# Editing a minibinder against a BPSL0761 family protein from Rhodoferax sp.

Target sequence: MTTPYQRTRALLETNLFLHELQDPKLTPRVPAAVREIACKLVRHYPSYADVELAHKLLPHLYGPVPPFSRAHGRTAITELGLDKIGSKK

Starting binder: SSLEVSTARNYILKANGMLSRRDRRRFRRFVRRPRGRRAFRGLLRWIKRNARASEDRIERYTKRFFRSIGLRPAAARFVGENTAKGVKILS

Computed backbone of the complex, before any changes:
């Protein structure tokens, strides 16, 4: 059974995967026709903003977008002020 | 317009967090330097001034920024696209 979290992650990871399919250095030996399909599909594929809206409207179906602190390290982001860049007085 | 800046910043950080280890490390190395953080602030200021520009223009500028700091083409497109769409959906 797909959880709301799993559904959200699948959408975001597929978005990235469709971009990666277009880069031969990241995905070697993929036929050009497949890369062209990836290019066409990604143009209208749900973005981070679309998934966040879906989560707000249907939280039991779409989980929240993963926080940036998970991948960048909470201490490094806070210590460097990355979460506040552009909003300082 | 301060909402556009916080939105762009947050999507840039979230999108960079999803990238492969190589691209994440490139971004992390860049922002560890004061010069890198100043450049990142410059990008956000540009987005604030240009929030009414087309989605494509914001995407291209953001993509070019991340290409210039060493993200690979797919990663820069991913970050640029998600940032631009985030700015436009809320403006």
């Amino acid at each position: 059974m797909t959880t709301p979290y799993q559904r959200t992650r699948a959408l975001l990871e597929t978005n990235l995967f469709l971009h990666e399919l277009q880069d031969p250095k990241l995905t070697p030996r993929v036929p050009a026709a497949v890369r062209e399909i990836a290019c066409k599909l990604v143009r209208h594929y749900p973005s981070y903003a679309d998934v966040e809206l879906a989560h707000k409207l249907l939280p039991h179906l779409y989980g929240p977008v993963p926080p940036f602190s998970r991948a960048h390290g909470r201490t490094a982001i806070t210590e460097l002020g990355l979460d506040k860049i552009g909003s300082k007085k | 317009s301060s909402l556009e800046v916080s939105t762009a910043r947050n999507y840039i950080l979230k999108a960079n967090g999803m990238l492969s280890r190589r691209d994440r490390r490139r971004f992390r190395r860049f922002v560890r330097r004061p010069r890198g953080r100043r450049a990142f602030r410059g990008l956000l200021r540009w987005i604030k001034r240009n929030a009414r520009a087309s989605e494509d223009r914001i995407e291209r500028y953001t993509k070019r920024f991340f290409r210039s700091i060493g993200l690979r083409p797919a990663a820069a497109r991913f970050v640029g696209e998600n940032t631009a769409k985030g700015v436009k959906i809320l403006s």

All structures and changes in binding described here came from prediction, not measurement.

## Histidine in place of Glu81

In the starting binder, the current lead at this stage, Glu81 on the fifth helix hydrogen-bonded to target His19. The edited design underperformed it by a wide margin in silico. Histidine rested against target His19 and Arg43 without that bond, suggesting that a carboxylate better suited these neighbours.

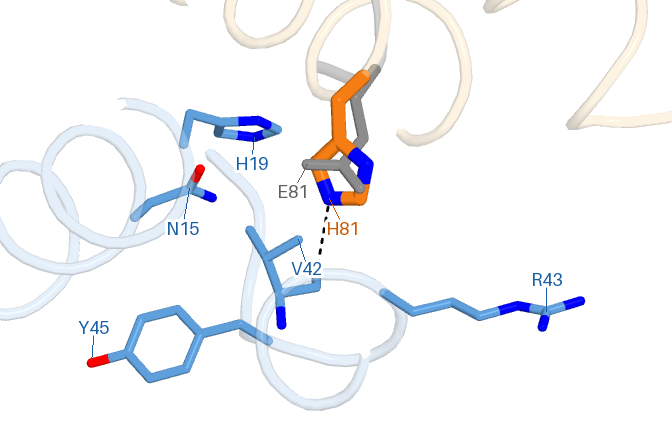
Histidine (orange) in place of binder Glu81 (gray), with target residues in blue, including His19 and Arg43. Only one of the repeated predictions is pictured each time, with dashes for its possible hydrogen bonds; the discussion ignores those that don't recur across predictions.

## Histidine in place of Gly17, glycine in place of Arg24, valine in place of Leu44

The binder's Gly17 backbone hydrogen-bonded to target His72, Arg24 grazed target Ala71, and Leu44 met target Ile85. In silico, this design greatly underperformed the current lead. Binder His17 lay against target Phe68, Gly24 had no stable partner, and Val44 retained its contact. Binder residues 13, 17 and 27 all lost target His72, possibly through crowding at position 17.

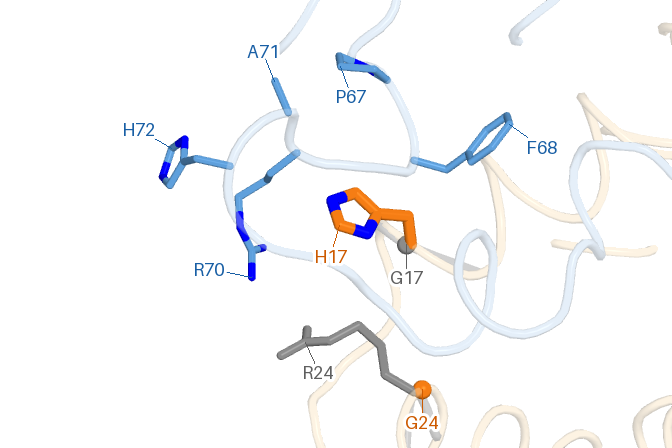
Histidine in place of Gly17 and glycine in place of Arg24, near target Phe68, Ala71 and His72.

## Histidine in place of Phe40

Phe40, on the binder's third helix, lay against target Ile85. Substituting histidine made the design underperform heavily in silico. The ring still reached that isoleucine, but binder Arg37 no longer did. A polar imidazole probably made a poorer partner for an aliphatic side chain.

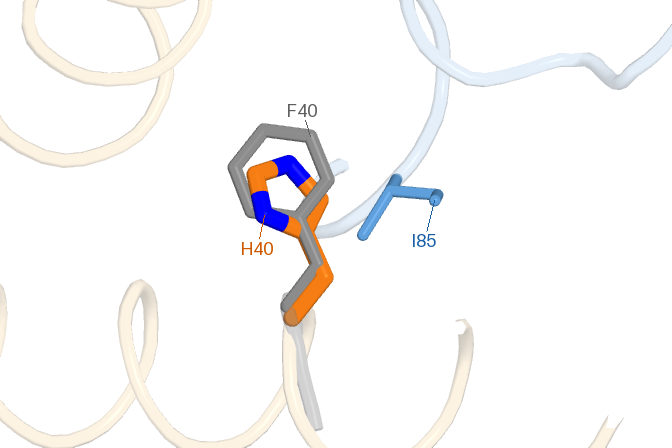
Histidine in place of Phe40, beside target Ile85.

## Serine in place of Ala15 and Arg72, tyrosine in place of Arg77

Binder Ala15 brushed target Tyr48, Arg72 rested on target Leu26, and Arg77 hydrogen-bonded to the backbone of target His19. Together, the edits underperformed the current lead badly in silico. The serines scarcely reached those partners, while tyrosine touched target His19 without the bond. Binder Lys85 also lost its bond to the target's Arg43 backbone, so several losses may have contributed.

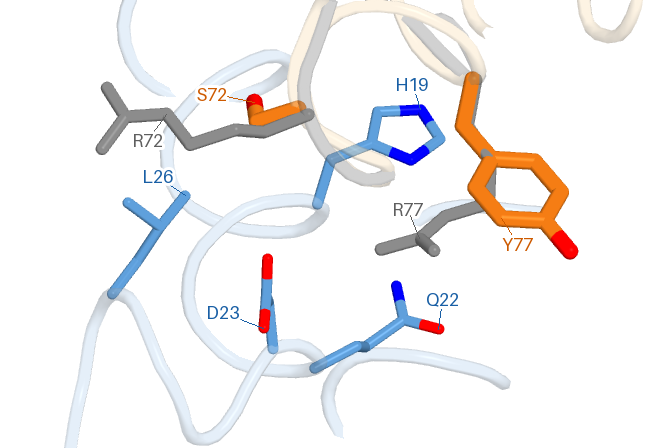
Tyrosine in place of Arg77 and serine in place of Arg72, near target His19 and Leu26.

## Aspartate in place of Asn16, tyrosine in place of Leu44, lysine in place of Phe78

Binder Asn16 skimmed target His72, Leu44 touched target Ile85, and Phe78 sat among target Asn15, Leu16, His19 and Tyr48. The resulting design severely underperformed in silico. No reliable complex emerged. Burying a charge at position 78 may have been costly, although that edit was not isolated.

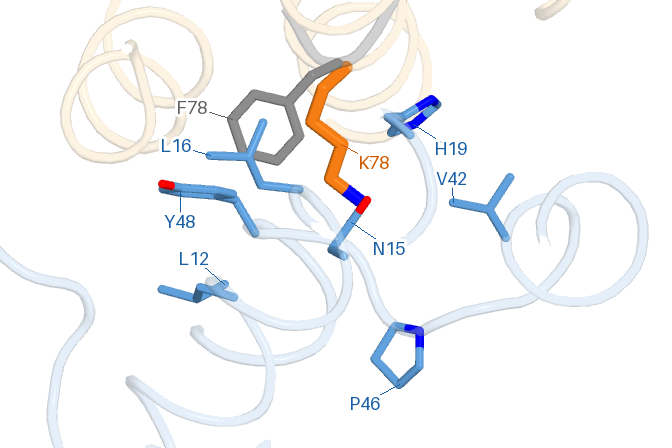
Lysine in place of Phe78, superposed on the earlier pose, among target Asn15, Leu16, His19 and Tyr48.

## Phenylalanine in place of Arg9, lysine in place of Arg32, methionine in place of Lys85

Binder Arg9 hydrogen-bonded to the target backbone at Asp83 and Ile85, as binder Lys85 did at Arg43; binder Arg32 just reached target Leu80. In silico, the combination underperformed by a large margin. Its placement was uncertain, perhaps because phenylalanine and methionine side chains cannot donate those bonds.

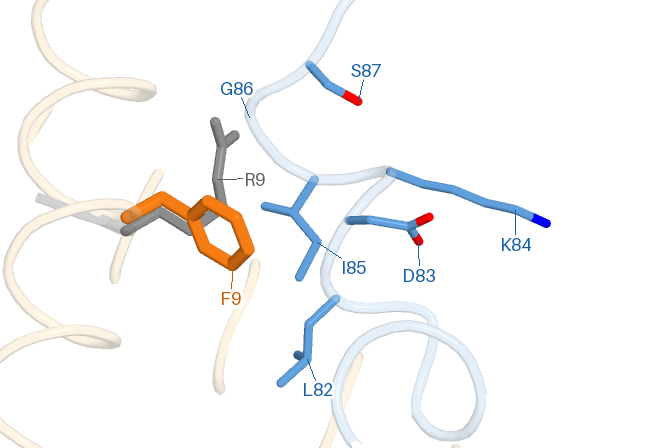
Phenylalanine in place of Arg9, near target Asp83, Lys84 and Ile85.

## Histidine in place of Phe78

The binder's Phe78 occupied the site lined by target Asn15, Leu16, His19 and Tyr48. With histidine there, the design outperformed the current lead in silico and replaced it. The new ring kept those contacts and added hydrogen bonds to target Asn15 and Tyr48. Satisfying these polar groups apparently outweighed the bonds lost from binder Tyr11 to target Glu52 and from binder Leu13 to target His72.

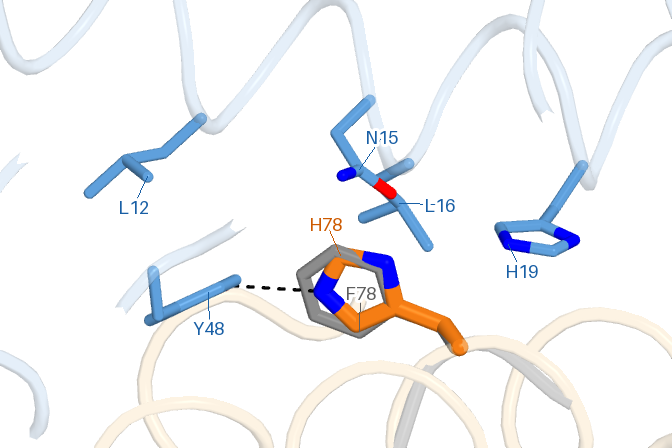
Histidine in place of Phe78, among target Asn15, Leu16, His19 and Tyr48.

## Tyrosine in place of Arg32, lysine in place of Arg72 and Arg77

Binder Arg32 hardly met target Leu80, Arg72 lay on target Leu26, and Arg77 bonded to the target's His19 backbone. This design outperformed the current lead in silico, and all its edits were carried forward. Tyrosine settled against target Ala76 and Leu80. Both lysines kept their partners, though without the backbone bond, and binder His78 gained a hydrogen bond to target His19. Added nonpolar contact and that bond may have helped, but no single edit could be credited.

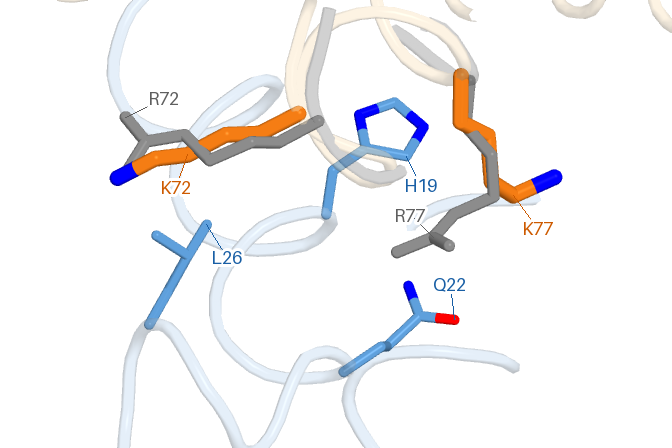
Lysine in place of Arg77 and Arg72, near target His19, Gln22 and Leu26.

## Leucine in place of Arg37, glutamate in place of Lys77, methionine in place of Lys85

Binder Arg37 touched target Leu80 and Ile85, Lys77 touched target His19, and Lys85 bonded to the target's Arg43 backbone. The design underperformed the current lead sharply in silico. No dependable pose was found. Each edit removed a positive charge, leaving the responsible position unclear.

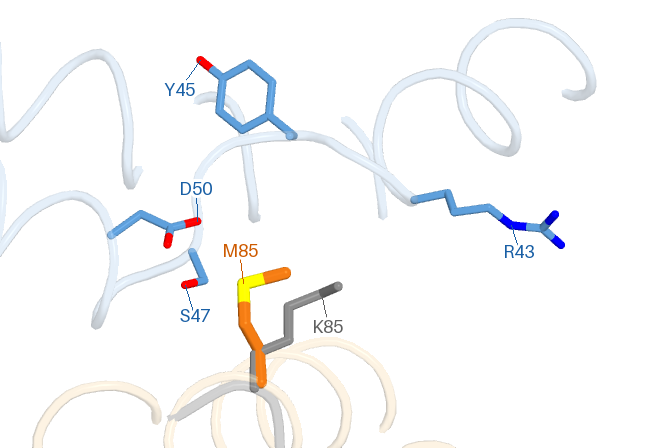
Methionine in place of Lys85, superposed on the earlier pose, near target Arg43, Ser47 and Asp50.

## Tryptophan in place of Tyr32

On the binder's second helix, Tyr32 contacted target Ala76 and Leu80. Tryptophan greatly underperformed it in silico. The larger ring kept only target Leu80, and binder His78 lost its bond to target His19, hinting that a poorer local fit disturbed the wider interface.

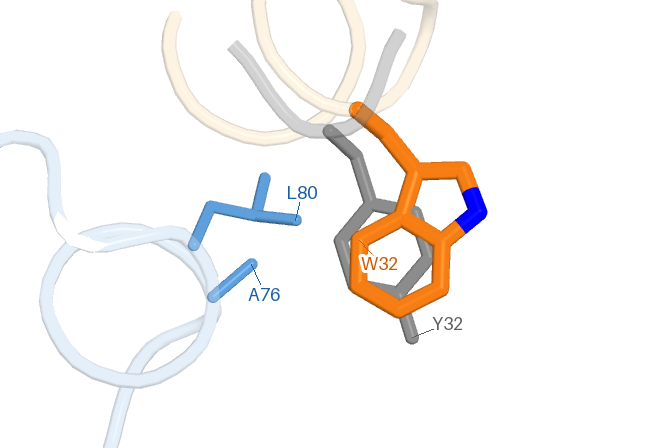
Tryptophan in place of Tyr32, beside target Ala76 and Leu80.

## Glutamine in place of Ala15, tryptophan in place of His78, glutamate in place of Lys85

Binder Ala15 now rested on target Tyr48, His78 bonded to target Asn15, His19 and Tyr48, and Lys85 held the target's Arg43 backbone. In silico, these edits underperformed the current lead severely. The complex could not be modelled with confidence. Extra bulk near target Tyr48 and charge reversal at binder position 85 were both plausible causes.

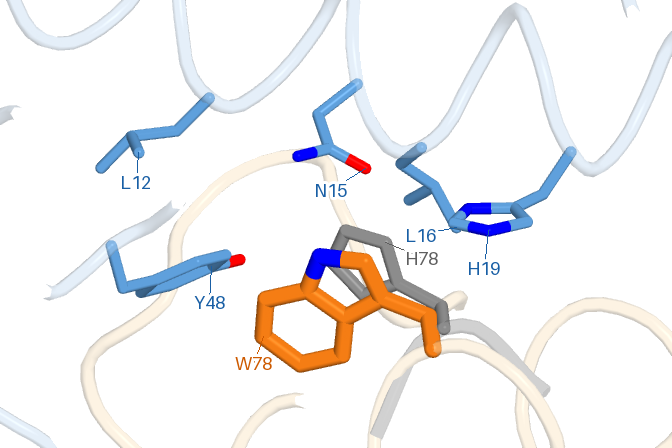
Tryptophan in place of His78, superposed on the earlier pose, among target Asn15, His19 and Tyr48.

## Arginine in place of His78

Binder His78 combined hydrogen bonding with packing against target Leu16 and its neighbours. Arginine alone made the design underperform heavily in silico. No trustworthy pose remained, suggesting that a long, charged donor could not substitute for a compact ring.

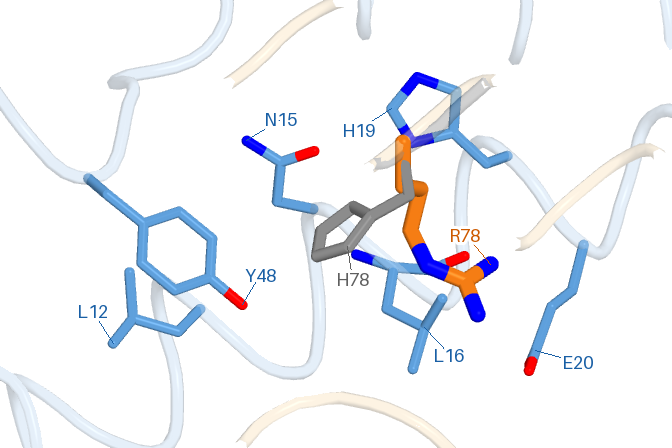
Arginine in place of His78, superposed on the earlier pose, near target Leu16, His19 and Tyr48.

## Phenylalanine in place of Lys14, lysine in place of Arg41, tyrosine in place of His78

Binder Lys14 formed a salt bridge with target Glu52, Arg41 touched target Ile85, and His78 bonded to target Asn15, His19 and Tyr48. Against the current lead, this design underperformed substantially in silico. Its binding mode was unresolved, possibly reflecting the removed charge or the longer ring at position 78.

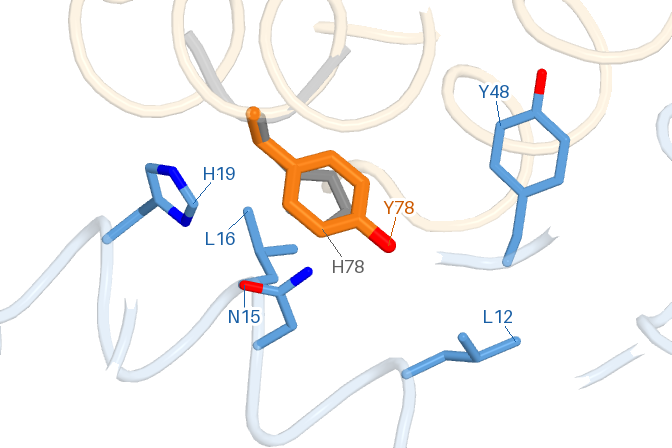
Tyrosine in place of His78, among target Asn15, Leu16, His19 and Tyr48.

## Valine in place of Leu19

Leu19, in a binder loop, touched target Leu16. The valine design underperformed by a wide margin in silico. It had no convincing pose; the shorter, β-branched residue may have missed its partner or reshaped the loop.

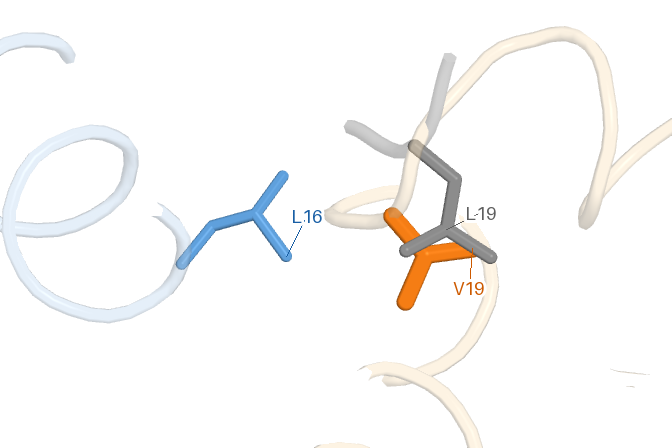
Valine in place of Leu19, beside target Leu16.

## Isoleucine in place of Ala15, phenylalanine in place of His78, serine in place of Glu81

Binder Ala15 and His78 both met target Tyr48, while His78 and Glu81 both bonded to target His19. In silico, the design greatly underperformed the current lead. Isoleucine and phenylalanine preserved the packing, but the ring's hydrogen bonds vanished and serine only grazed target His19. This agreed with the earlier preference for histidine over phenylalanine, though the other edits may also have mattered.

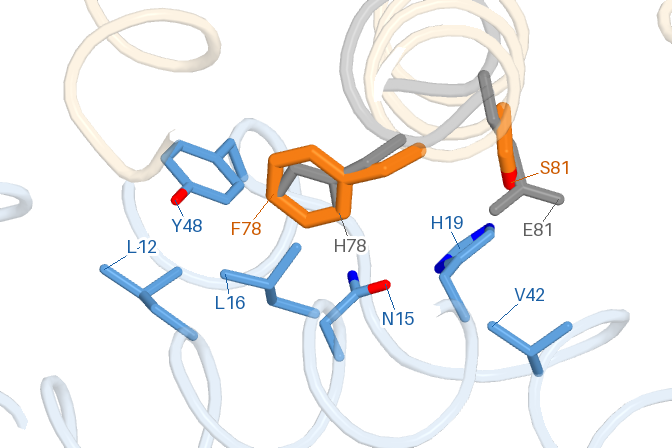
Phenylalanine in place of His78 and serine in place of Glu81, near target Asn15, His19 and Tyr48.

## Isoleucine in place of Lys72

The binder's loop residue Lys72 lay against target Leu26. Isoleucine underperformed it badly in silico. The new residue found no lasting contact, the pose shifted, and binder Ala74 left target His19. Reach probably mattered more here than hydrophobicity.

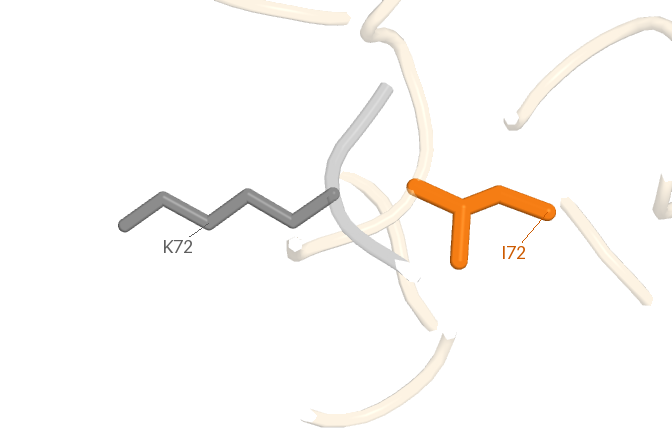
Isoleucine in place of Lys72, with the earlier binder superposed on the new pose and no target residue near enough to draw.

## Lysine in place of Glu81

Binder Glu81 still hydrogen-bonded to target His19. Reversing its charge produced a design that severely underperformed in silico. No secure pose was obtained. Lysine cannot accept a hydrogen bond and may have been repelled by nearby target Arg43.

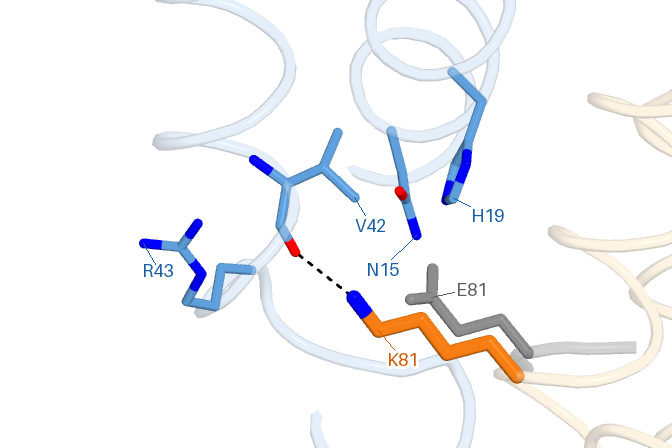
Lysine in place of Glu81, near target His19 and Arg43.

## Tyrosine in place of Leu13, histidine in place of Ala74, isoleucine in place of Lys77

Binder Leu13 contacted target Phe68 and Leu82, Ala74 met target His19 and Glu20, and Lys77 also touched target His19. The combination underperformed the current lead heavily in silico. It could not be placed reliably, perhaps because the larger residues at 13 and 74 crowded the interface.

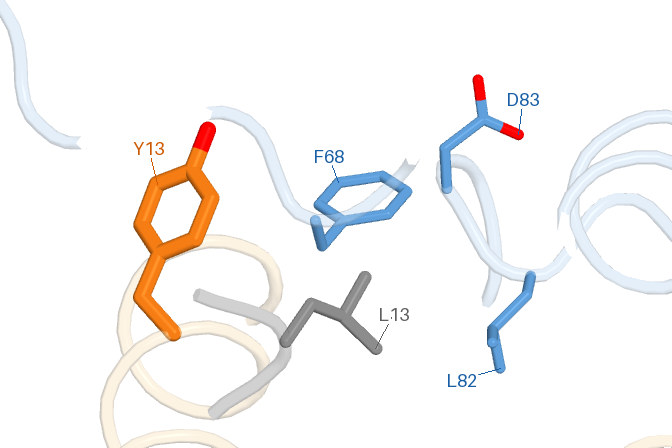
Tyrosine in place of Leu13, superposed on the earlier pose, near target Phe68 and Leu82.

## Methionine in place of Lys14

Lys14, on the binder's first helix, lay along target Tyr48 and Val65 and paired with target Glu52. In silico, methionine underperformed it by a large margin. The packing survived, but the salt bridge disappeared, along with some distant contacts, suggesting that the charge helped to position the binder.

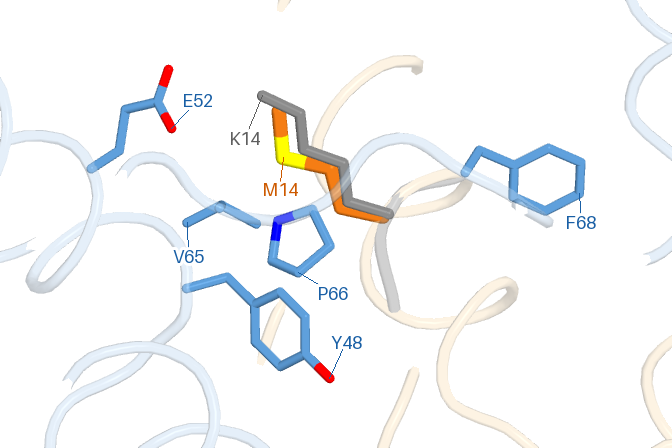
Methionine in place of Lys14, near target Tyr48, Glu52 and Val65.

## The resulting binder and the target's preferences

The best design overall carried histidine in place of Phe78, tyrosine in place of Arg32, and lysine in place of Arg72 and Arg77. It outperformed the starting binder in silico, with a confidently predicted interface.

Final binder: SSLEVSTARNYILKANGMLSRRDRRRFRRFVYRPRGRRAFRGLLRWIKRNARASEDRIERYTKRFFRSIGLKPAAAKHVGENTAKGVKILS

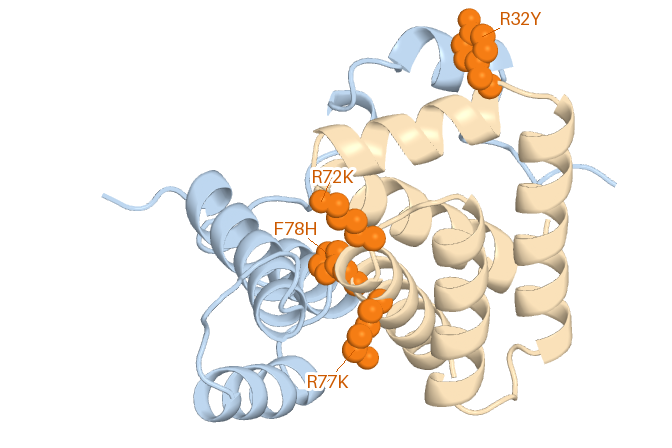
The final complex, with the target pale blue, the binder pale orange and the changed side chains as orange spheres.

The predictions favored a compact, hydrogen-bonding ring at binder position 78, where histidine engaged target Asn15, His19 and Tyr48 while packing on Leu16. They also favored glutamate at binder position 81 for target His19, and lysine at 14 for target Glu52. Nonpolar target residues were best served by binder Phe40 against Ile85, Leu19 against Leu16, Tyr32 against Ala76 and Leu80, and a long side chain at 72 reaching Leu26. Binder Arg9 and Lys85 supplied hydrogen bonds to the target backbone and appeared worth keeping, although neither was edited alone.

The predictions disfavored arginine or phenylalanine at binder position 78, losing the charge at 14 or 81, a polar ring at 40, tryptophan at 32, and shorter, β-branched residues at 19 or 72.